Mutating a minibinder against GTP pyrophosphokinase

The target was GTP pyrophosphokinase from the Parcubacteria group, possibly a single domain of it.

Target sequence: MKPGKMKPKPTLEDAIILATRLHKGQVDKRKEPYILHPLAVMLDGKTDKERIVGVLHDVLEDTKVTVVKLRTLGYSKEILDALKILTKRPDEKDNYLSFIRRIKESRNELAHVVKIRDIENNIKPSRFPENPTEKDFARKDKYEKALELLSGSKPKSKPKDCSEIKNSEFWGPGEFPDSRGEDDFHH

Starting binder: SEYLYRLEEMVMAQLYADMARARREHAGLSPEEMEAKINKLINAADKIMQEIDAMKEIEKKERAALGLQ

Folding the sequences together gives this model.
């Protein structure tokens, strides 16, 4: 194919298929298929670009795929730049905070948003081992510090509406019938 | 710099030309053999791109140390 006839731009579905194939056989600390984590990060994305970067965010770090390979598949410079920023460098292996500072200082919105979602997913109780060790608690503390650094301040402790429900806003059971719209007290 | 971005584009243009040449000159290969040949070209280009990225990082650090953009 001549240089002027690039492949069509990959879809979100193409990215999901690629990530699933590349992560095949990998497991997390709980021995669950690793692909479940990139998929969860993807689902928290608000745009196609956030979702594509989310599902692919670990492929450069955890698989043999290369930036040039992804470029030949049609991934845009914007997506590739975010993926490169999200990939830990060799000098950051033993300094996670240095990695997080580099992401913050990059001022790359895609990388920033996806890293926040990544950390939030890693902190979820469902990802925490049933018999946690000191290393598991240290990892959780590391992630909480990273999230604080990326957001520029401590996260709010809870949704305002739940913590600030007034009598006029929280009526008896007969006045607020929609129990499925949100978790009334914790969403 | 603008020079390093132009160099990136030249590396990609050369890669696409090399892939097209490989497909023409080795049209008799199986799909799997052709994929292996193409991947070798891609991996070689990726190594060059990593060197370009390293040069970009050096320039960025030098500009920061001098207070430039």
């Amino acid at each position: 194919m001549k240089p002027g006839k690039m492949k069509p731009k990959p879809t979100l579905e193409d990215a999901i298929i690629l990530a699933t194939r590349l992560h095949k056989g990998q497991v997390d600390k709980r021995k669950e298929p690793y692909i479940l984590h990139p998929l969860a990060v993807m689902l928290d994305g608000k745009t196609d670009k956030e979702r594509i970067v989310g599902v692919l965010h670990d492929v450069l770090e955890d698989t043999k795929v290369t930036v040039v390979k992804l470029r030949t598949l049609g991934y845009s410079k914007e997506i590739l730049d975010a993926l490169k920023i999200l990939t830990k460098r060799p000098d950051e292996k033993d300094n996670y905070l240095s990695f997080i500072r580099r992401i913050k200082e990059s001022r790359n919105e895609l990388a920033h948003v996806v890293k926040i979602r990544d950390i939030e997913n890693n902190i979820k109780p469902s990802r925490f081992p049933e018999n946690p060790t000191e290393k598991d608690f240290a990892r959780k503390d590391k992630y909480e510090k990273a999230l604080e650094l990326l957001s520029g301040s401590k996260p709010k402790s809870k949704p305002k509406d739940c913590s600030e429900i007034k009598n006029s806003e929280f009526w008896g059971p007969g006045e607020f019938p929609d129990s499925r719209g949100e978790d009334d007290f914790h969403h | 710099s603008e020079y390093l971005y132009r160099l990136e584009e030249m590396v990609m243009a050369q890669l696409y030309a090399d892939m097209a040449r490989a497909r023409r000159e080795h049209a008799g290969l199986s799909p799997e053999e052709m994929e292996a040949k193409i991947n070798k070209l891609i991996n070689a280009a990726d190594k060059i791109m990593q060197e370009i990225d390293a040069m970009k990082e050096i320039e960025k650090k030098e500009r920061a140390a001098l207070g430039l953009q």

All structures were computer models, and every effect on binding was predicted from them rather than measured.

Round 1 combined M12→E and I42→Q, and with both in place the binder was predicted to fall far short of the starting design, our first template. Binder M12, on helix 1, had rested against target V68 and R71, while I42, on helix 2, had covered target V68, K69 and T72. The variant could not be placed reliably, plausibly because polar groups were poor partners for the greasy surface around V68, though the two mutations' effects could not be separated.

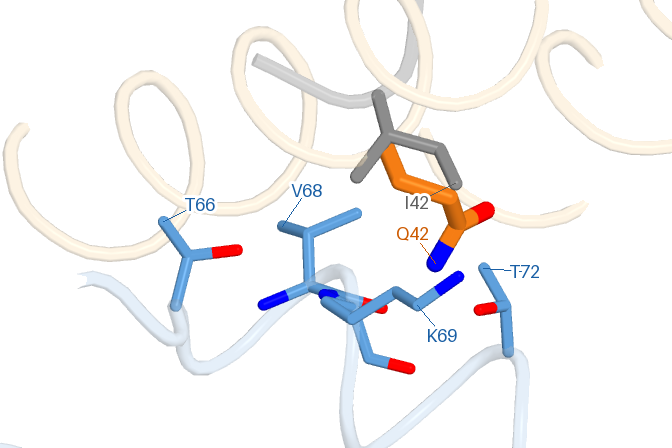
I42→Q overlaid on the template's pose, with the old side chain gray, the new one orange, and target T66, V68, K69 and T72 blue. Dashes in these pictures mark polar contacts in a single prediction; some don't hold up in repeat predictions, and the text doesn't count them.

In round 2, K37→L was compared with the template, and its predicted binding was far worse. Binder K37, on helix 2, had made no lasting contact with the target, yet the leucine variant found no convincing binding position. The contacts did not explain this.

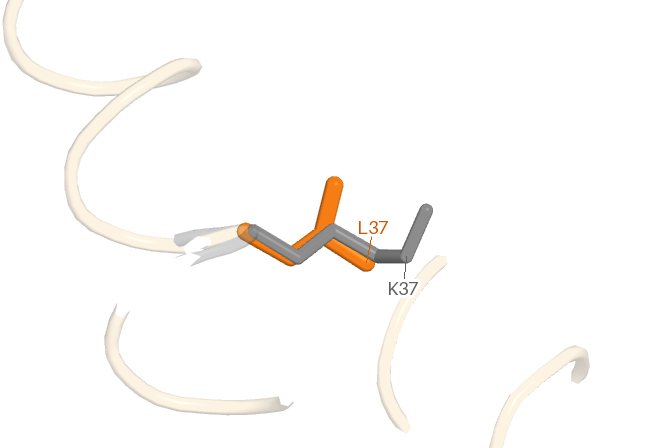
K37→L overlaid on the template's pose, with no target residue near enough to draw.

A27→P, in round 3, probably improved binding, according to the prediction, and the variant became the template. Neither alanine nor proline engaged the target from this position in the binder's loop. Proline restricts the backbone, so it may have steadied the turn between the helices.

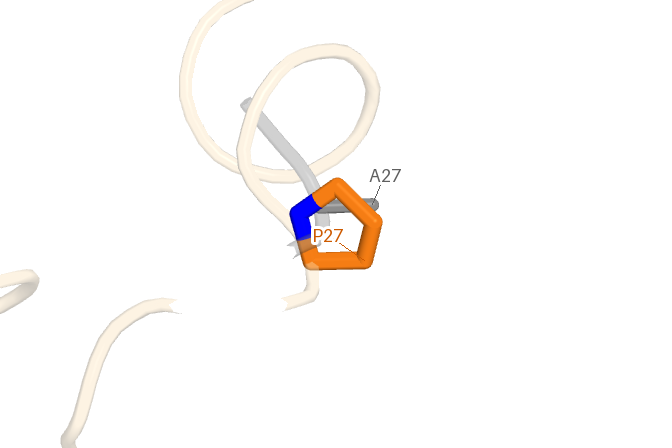
A27→P, with no target residue close enough to show.

For round 4's E2→M and M10→R, predicted affinity improved, and both were carried forward. These helix 1 positions had no persistent target partner before or after, so the interface offered no explanation and no reason to credit one mutation over the other.

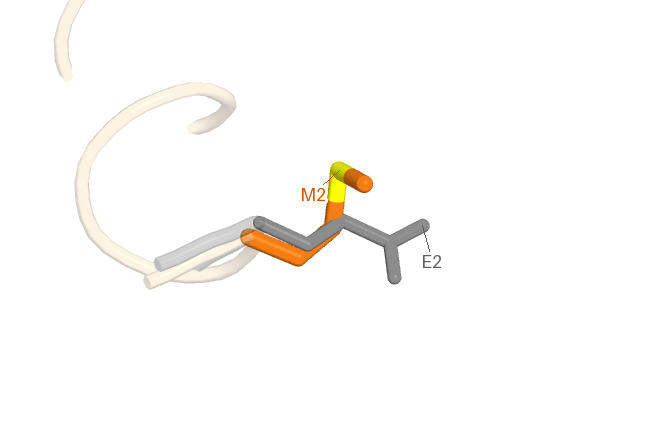
E2→M, with no target residue within drawing distance.

Scoring L15→H with N43→L in round 5 suggested much poorer binding, and the template stood. Binder L15, on helix 1, had only grazed target V68 and T72, and N43, on helix 2, had brushed target T66. The variant had no dependable placement. Histidine may have been too polar beside V68, or leucine a poor neighbour for the threonine hydroxyl, but such light contacts hardly accounted for so large a loss.

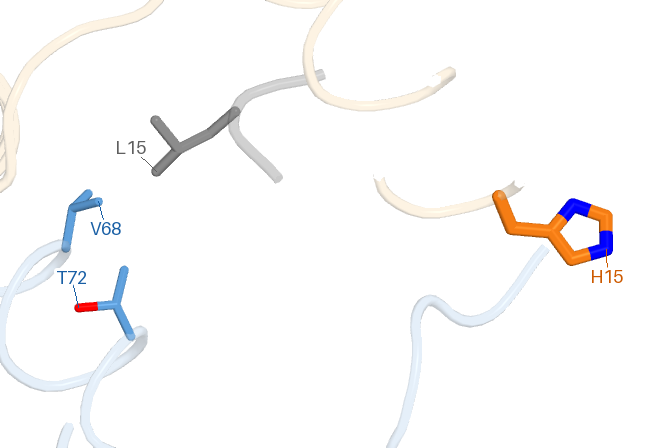
L15→H superimposed on the template's pose, beside target V68 and T72.

With N39→D and E59→D in place for round 6, the binder was predicted to roughly match the template, so neither was kept. On helix 2, N39 had just reached target K69, and the negatively charged aspartate turned that into a salt bridge. Binder position 59 had no stable target contact with either side chain. The binder also shifted on the target, and that movement or E59→D may have offset any benefit from the bridge.

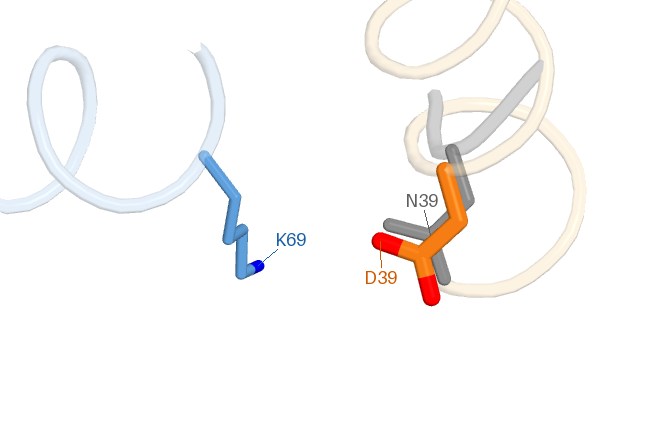
N39→D beside target K69.

Round 7 paired Y5→D with N39→D. Its computed binding was judged better, and it became the template. Binder D39 again replaced a glancing contact with a salt bridge to target K69, while position 5, on helix 1, held no steady contact in either form. The bridge was the visible gain, but it had also formed in round 6, so the accompanying mutation or the binder's position probably mattered too.

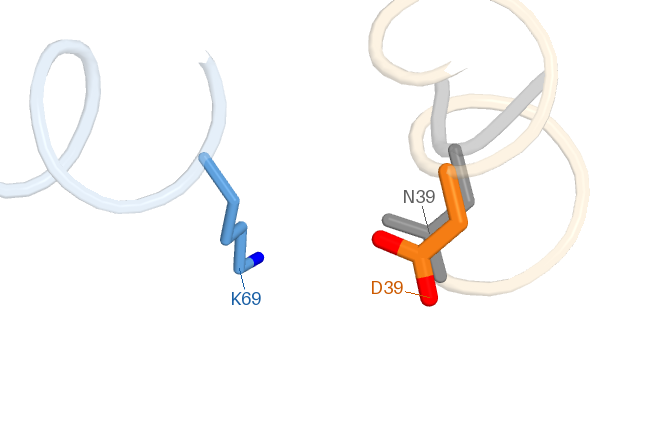
N39→D in the round 7 variant, with target K69.

M12→G with L15→F, in round 8, was expected to impair binding severely and was dropped. Binder M12 had lain against target V68 and R71, with L15 skimming V68 and T72, but the variant settled into no trustworthy arrangement. Glycine removed the methionine's packing surface and may have loosened helix 1, and a bulkier hydrophobic residue one turn away apparently did not compensate.

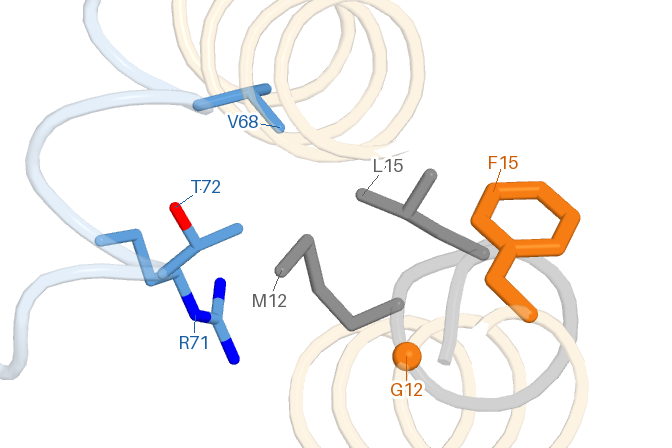
L15→F and M12→G overlaid on the template's pose, with target V68, R71 and T72.

For M12→V and I42→A in round 9, predicted affinity was badly compromised, and the template was retained. The original side chains had converged on target V68 from the two helices, also reaching R71, K69 and T72, whereas the variant's position was uncertain. Both replacements were nonpolar but smaller, which suggested that this patch needed reach and bulk as well as hydrophobicity.

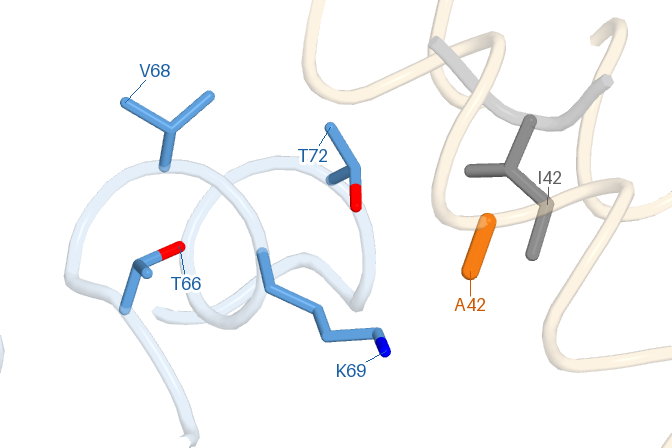
I42→A facing target T66, V68, K69 and T72.

Scoring I42→S alone in round 10 pointed to far poorer binding, and it was set aside. Where isoleucine had fitted against target V68, K69 and T72, serine only brushed T66, V68 and K69. A new salt bridge from binder E35 to target R21 did not make up the difference. This isolated position 42 as important, most likely because a large nonpolar side chain could bury the valine and the lysine's carbon stem as a small polar one could not.

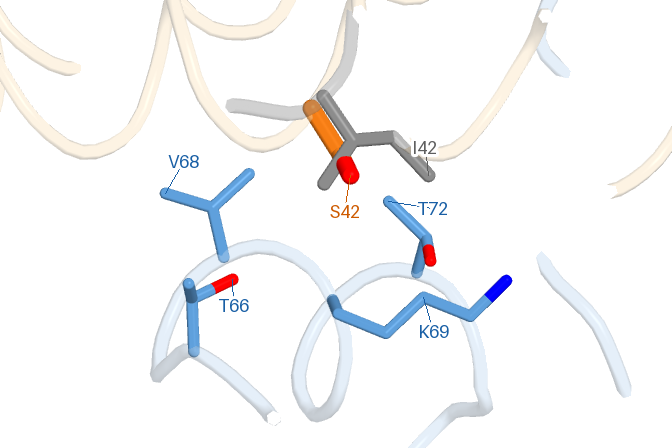
I42→S among target T66, V68, K69 and T72.

With M12→D and A17→R in place in round 11, the modelled binder greatly underperformed the template, which stayed. A17, on helix 1, had had no regular target partner, and the variant gave no credible complex to inspect. I suspected the short, charged aspartate, which could not reproduce methionine's packing on target V68 even with the positive R71 nearby, but A17→R may have contributed.

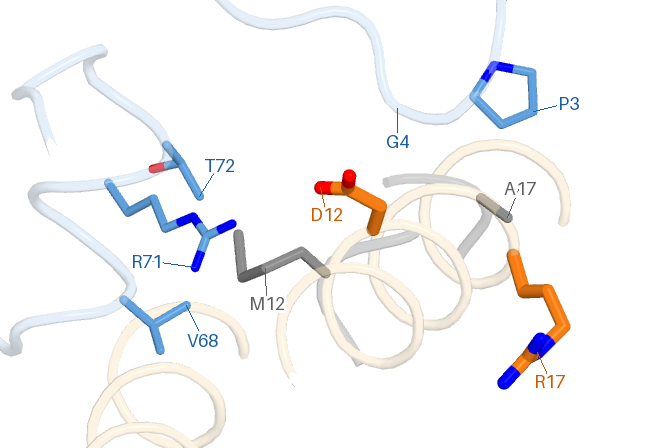
M12→D and A17→R superimposed on the template's pose, with target P3, G4, V68, R71 and T72.

In round 12, M12→L was weighed against the template. Its predicted binding was worse, and methionine was kept. Leucine still leaned on target R71 but lost V68. The longer, unbranched methionine seemed able to span both, a reading consistent with the losses in variants carrying glutamate, glycine, valine or aspartate there.

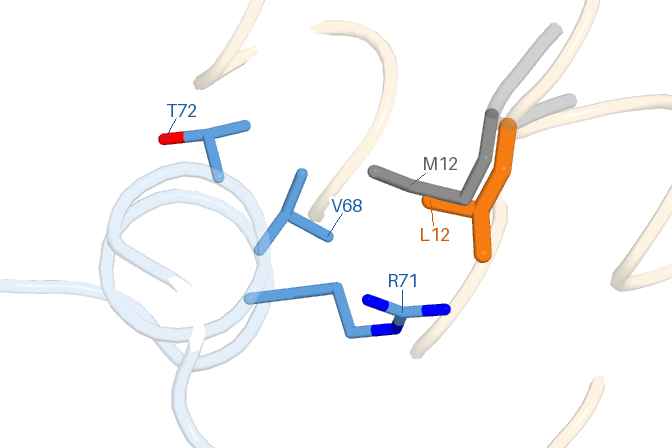
M12→L beside target V68, R71 and T72.

Y16→F, in round 13, probably weakened binding, going by the model, and was not adopted. The tyrosine on helix 1 had sat against target P3, in a loop, whereas phenylalanine left that proline and made only faint contact with target T72. Since the two differ by just a hydroxyl, that group may have helped hold the ring toward P3.

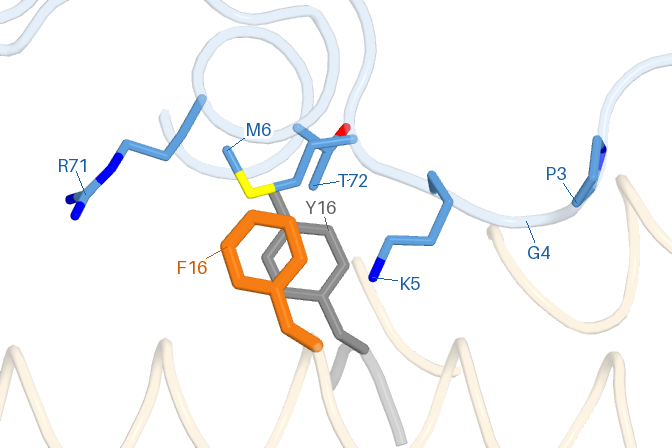
Y16→F with target P3, G4, K5, M6, R71 and T72.

For D39→G in round 14, computed affinity fell, so aspartate remained. The salt bridge to target K69 disappeared, and glycine put no contact in its place. That supported a useful role for the charge pair, although glycine's flexibility could also have destabilized helix 2.

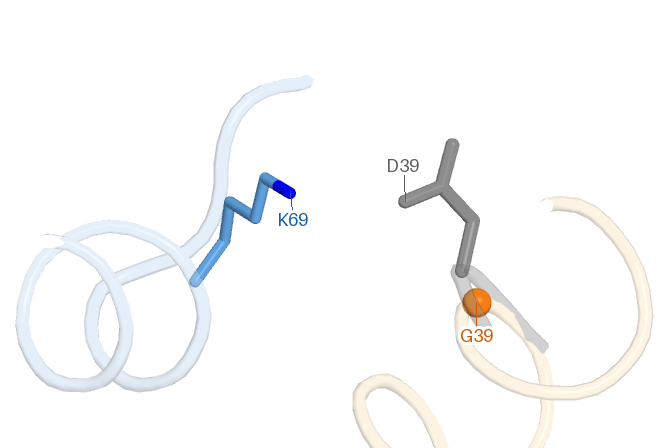
D39→G next to target K69.

Scoring D53→N in round 15 suggested poorer binding, leaving the template unchanged. Binder D53, on helix 2, had formed a salt bridge with target K84, while the similarly sized but neutral asparagine kept no target contact. Binder D46 also lost its hydrogen bonds to the backbone of target V67 and V68, so the bridge may have helped align the helix two turns away.

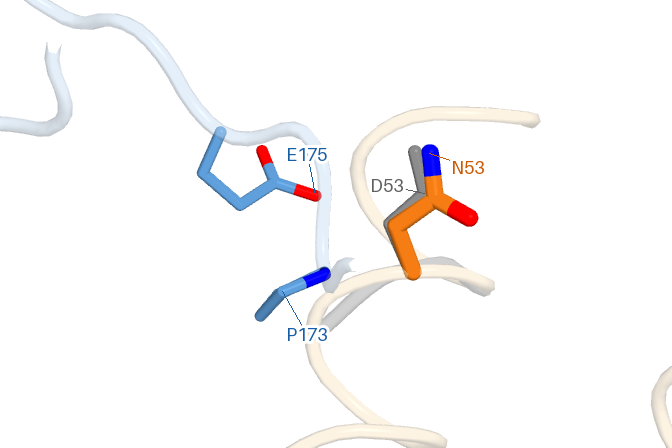
D53→N with the old binder overlaid on the new pose, showing target P173 and E175.

The best design was the round 7 template, carrying E2→M, Y5→D, M10→R, A27→P and N39→D. It was predicted to bind far better than the start, with a confidently modelled interface.

Final binder: SMYLDRLEERVMAQLYADMARARREHPGLSPEEMEAKIDKLINAADKIMQEIDAMKEIEKKERAALGLQ

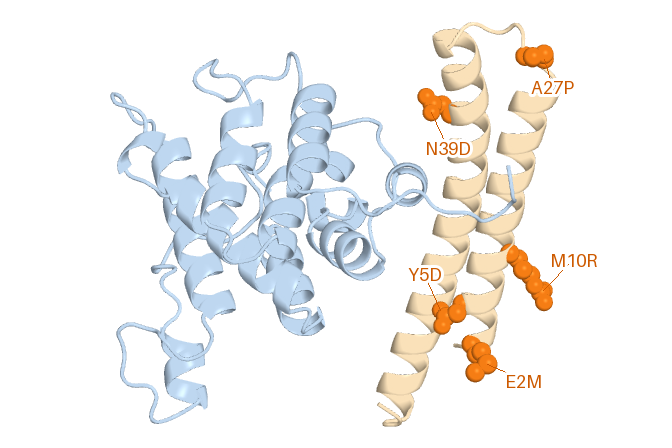
The whole final complex, with the target pale blue, the binder pale orange and the side chains that differ from the start as orange spheres.

The predictions favored a binder that surrounded target V68 with sizeable nonpolar side chains: a long methionine at 12 that also reached target R71, an isoleucine at 42 that also covered target K69 and T72, and M49 alongside. Tyrosine was preferred at 16, against target P3. Along helix 2 they favored acidic residues, with binder D39, D53 and E57 paired with target K69, K84 and R89 respectively, and binder D46 lying against target T66 and V68 while hydrogen bonding to the V67 and V68 backbone. The case for D46, M49 and E57 rested on contacts alone, since none was mutated. The changes to avoid were shortening or adding polarity at binder positions 12 and 42, removing the Y16 hydroxyl, and losing the charge at 39 or 53. K37→L and the L15→H, N43→L pair were also strongly disfavored, so having little contact with the target did not make a position safe to change.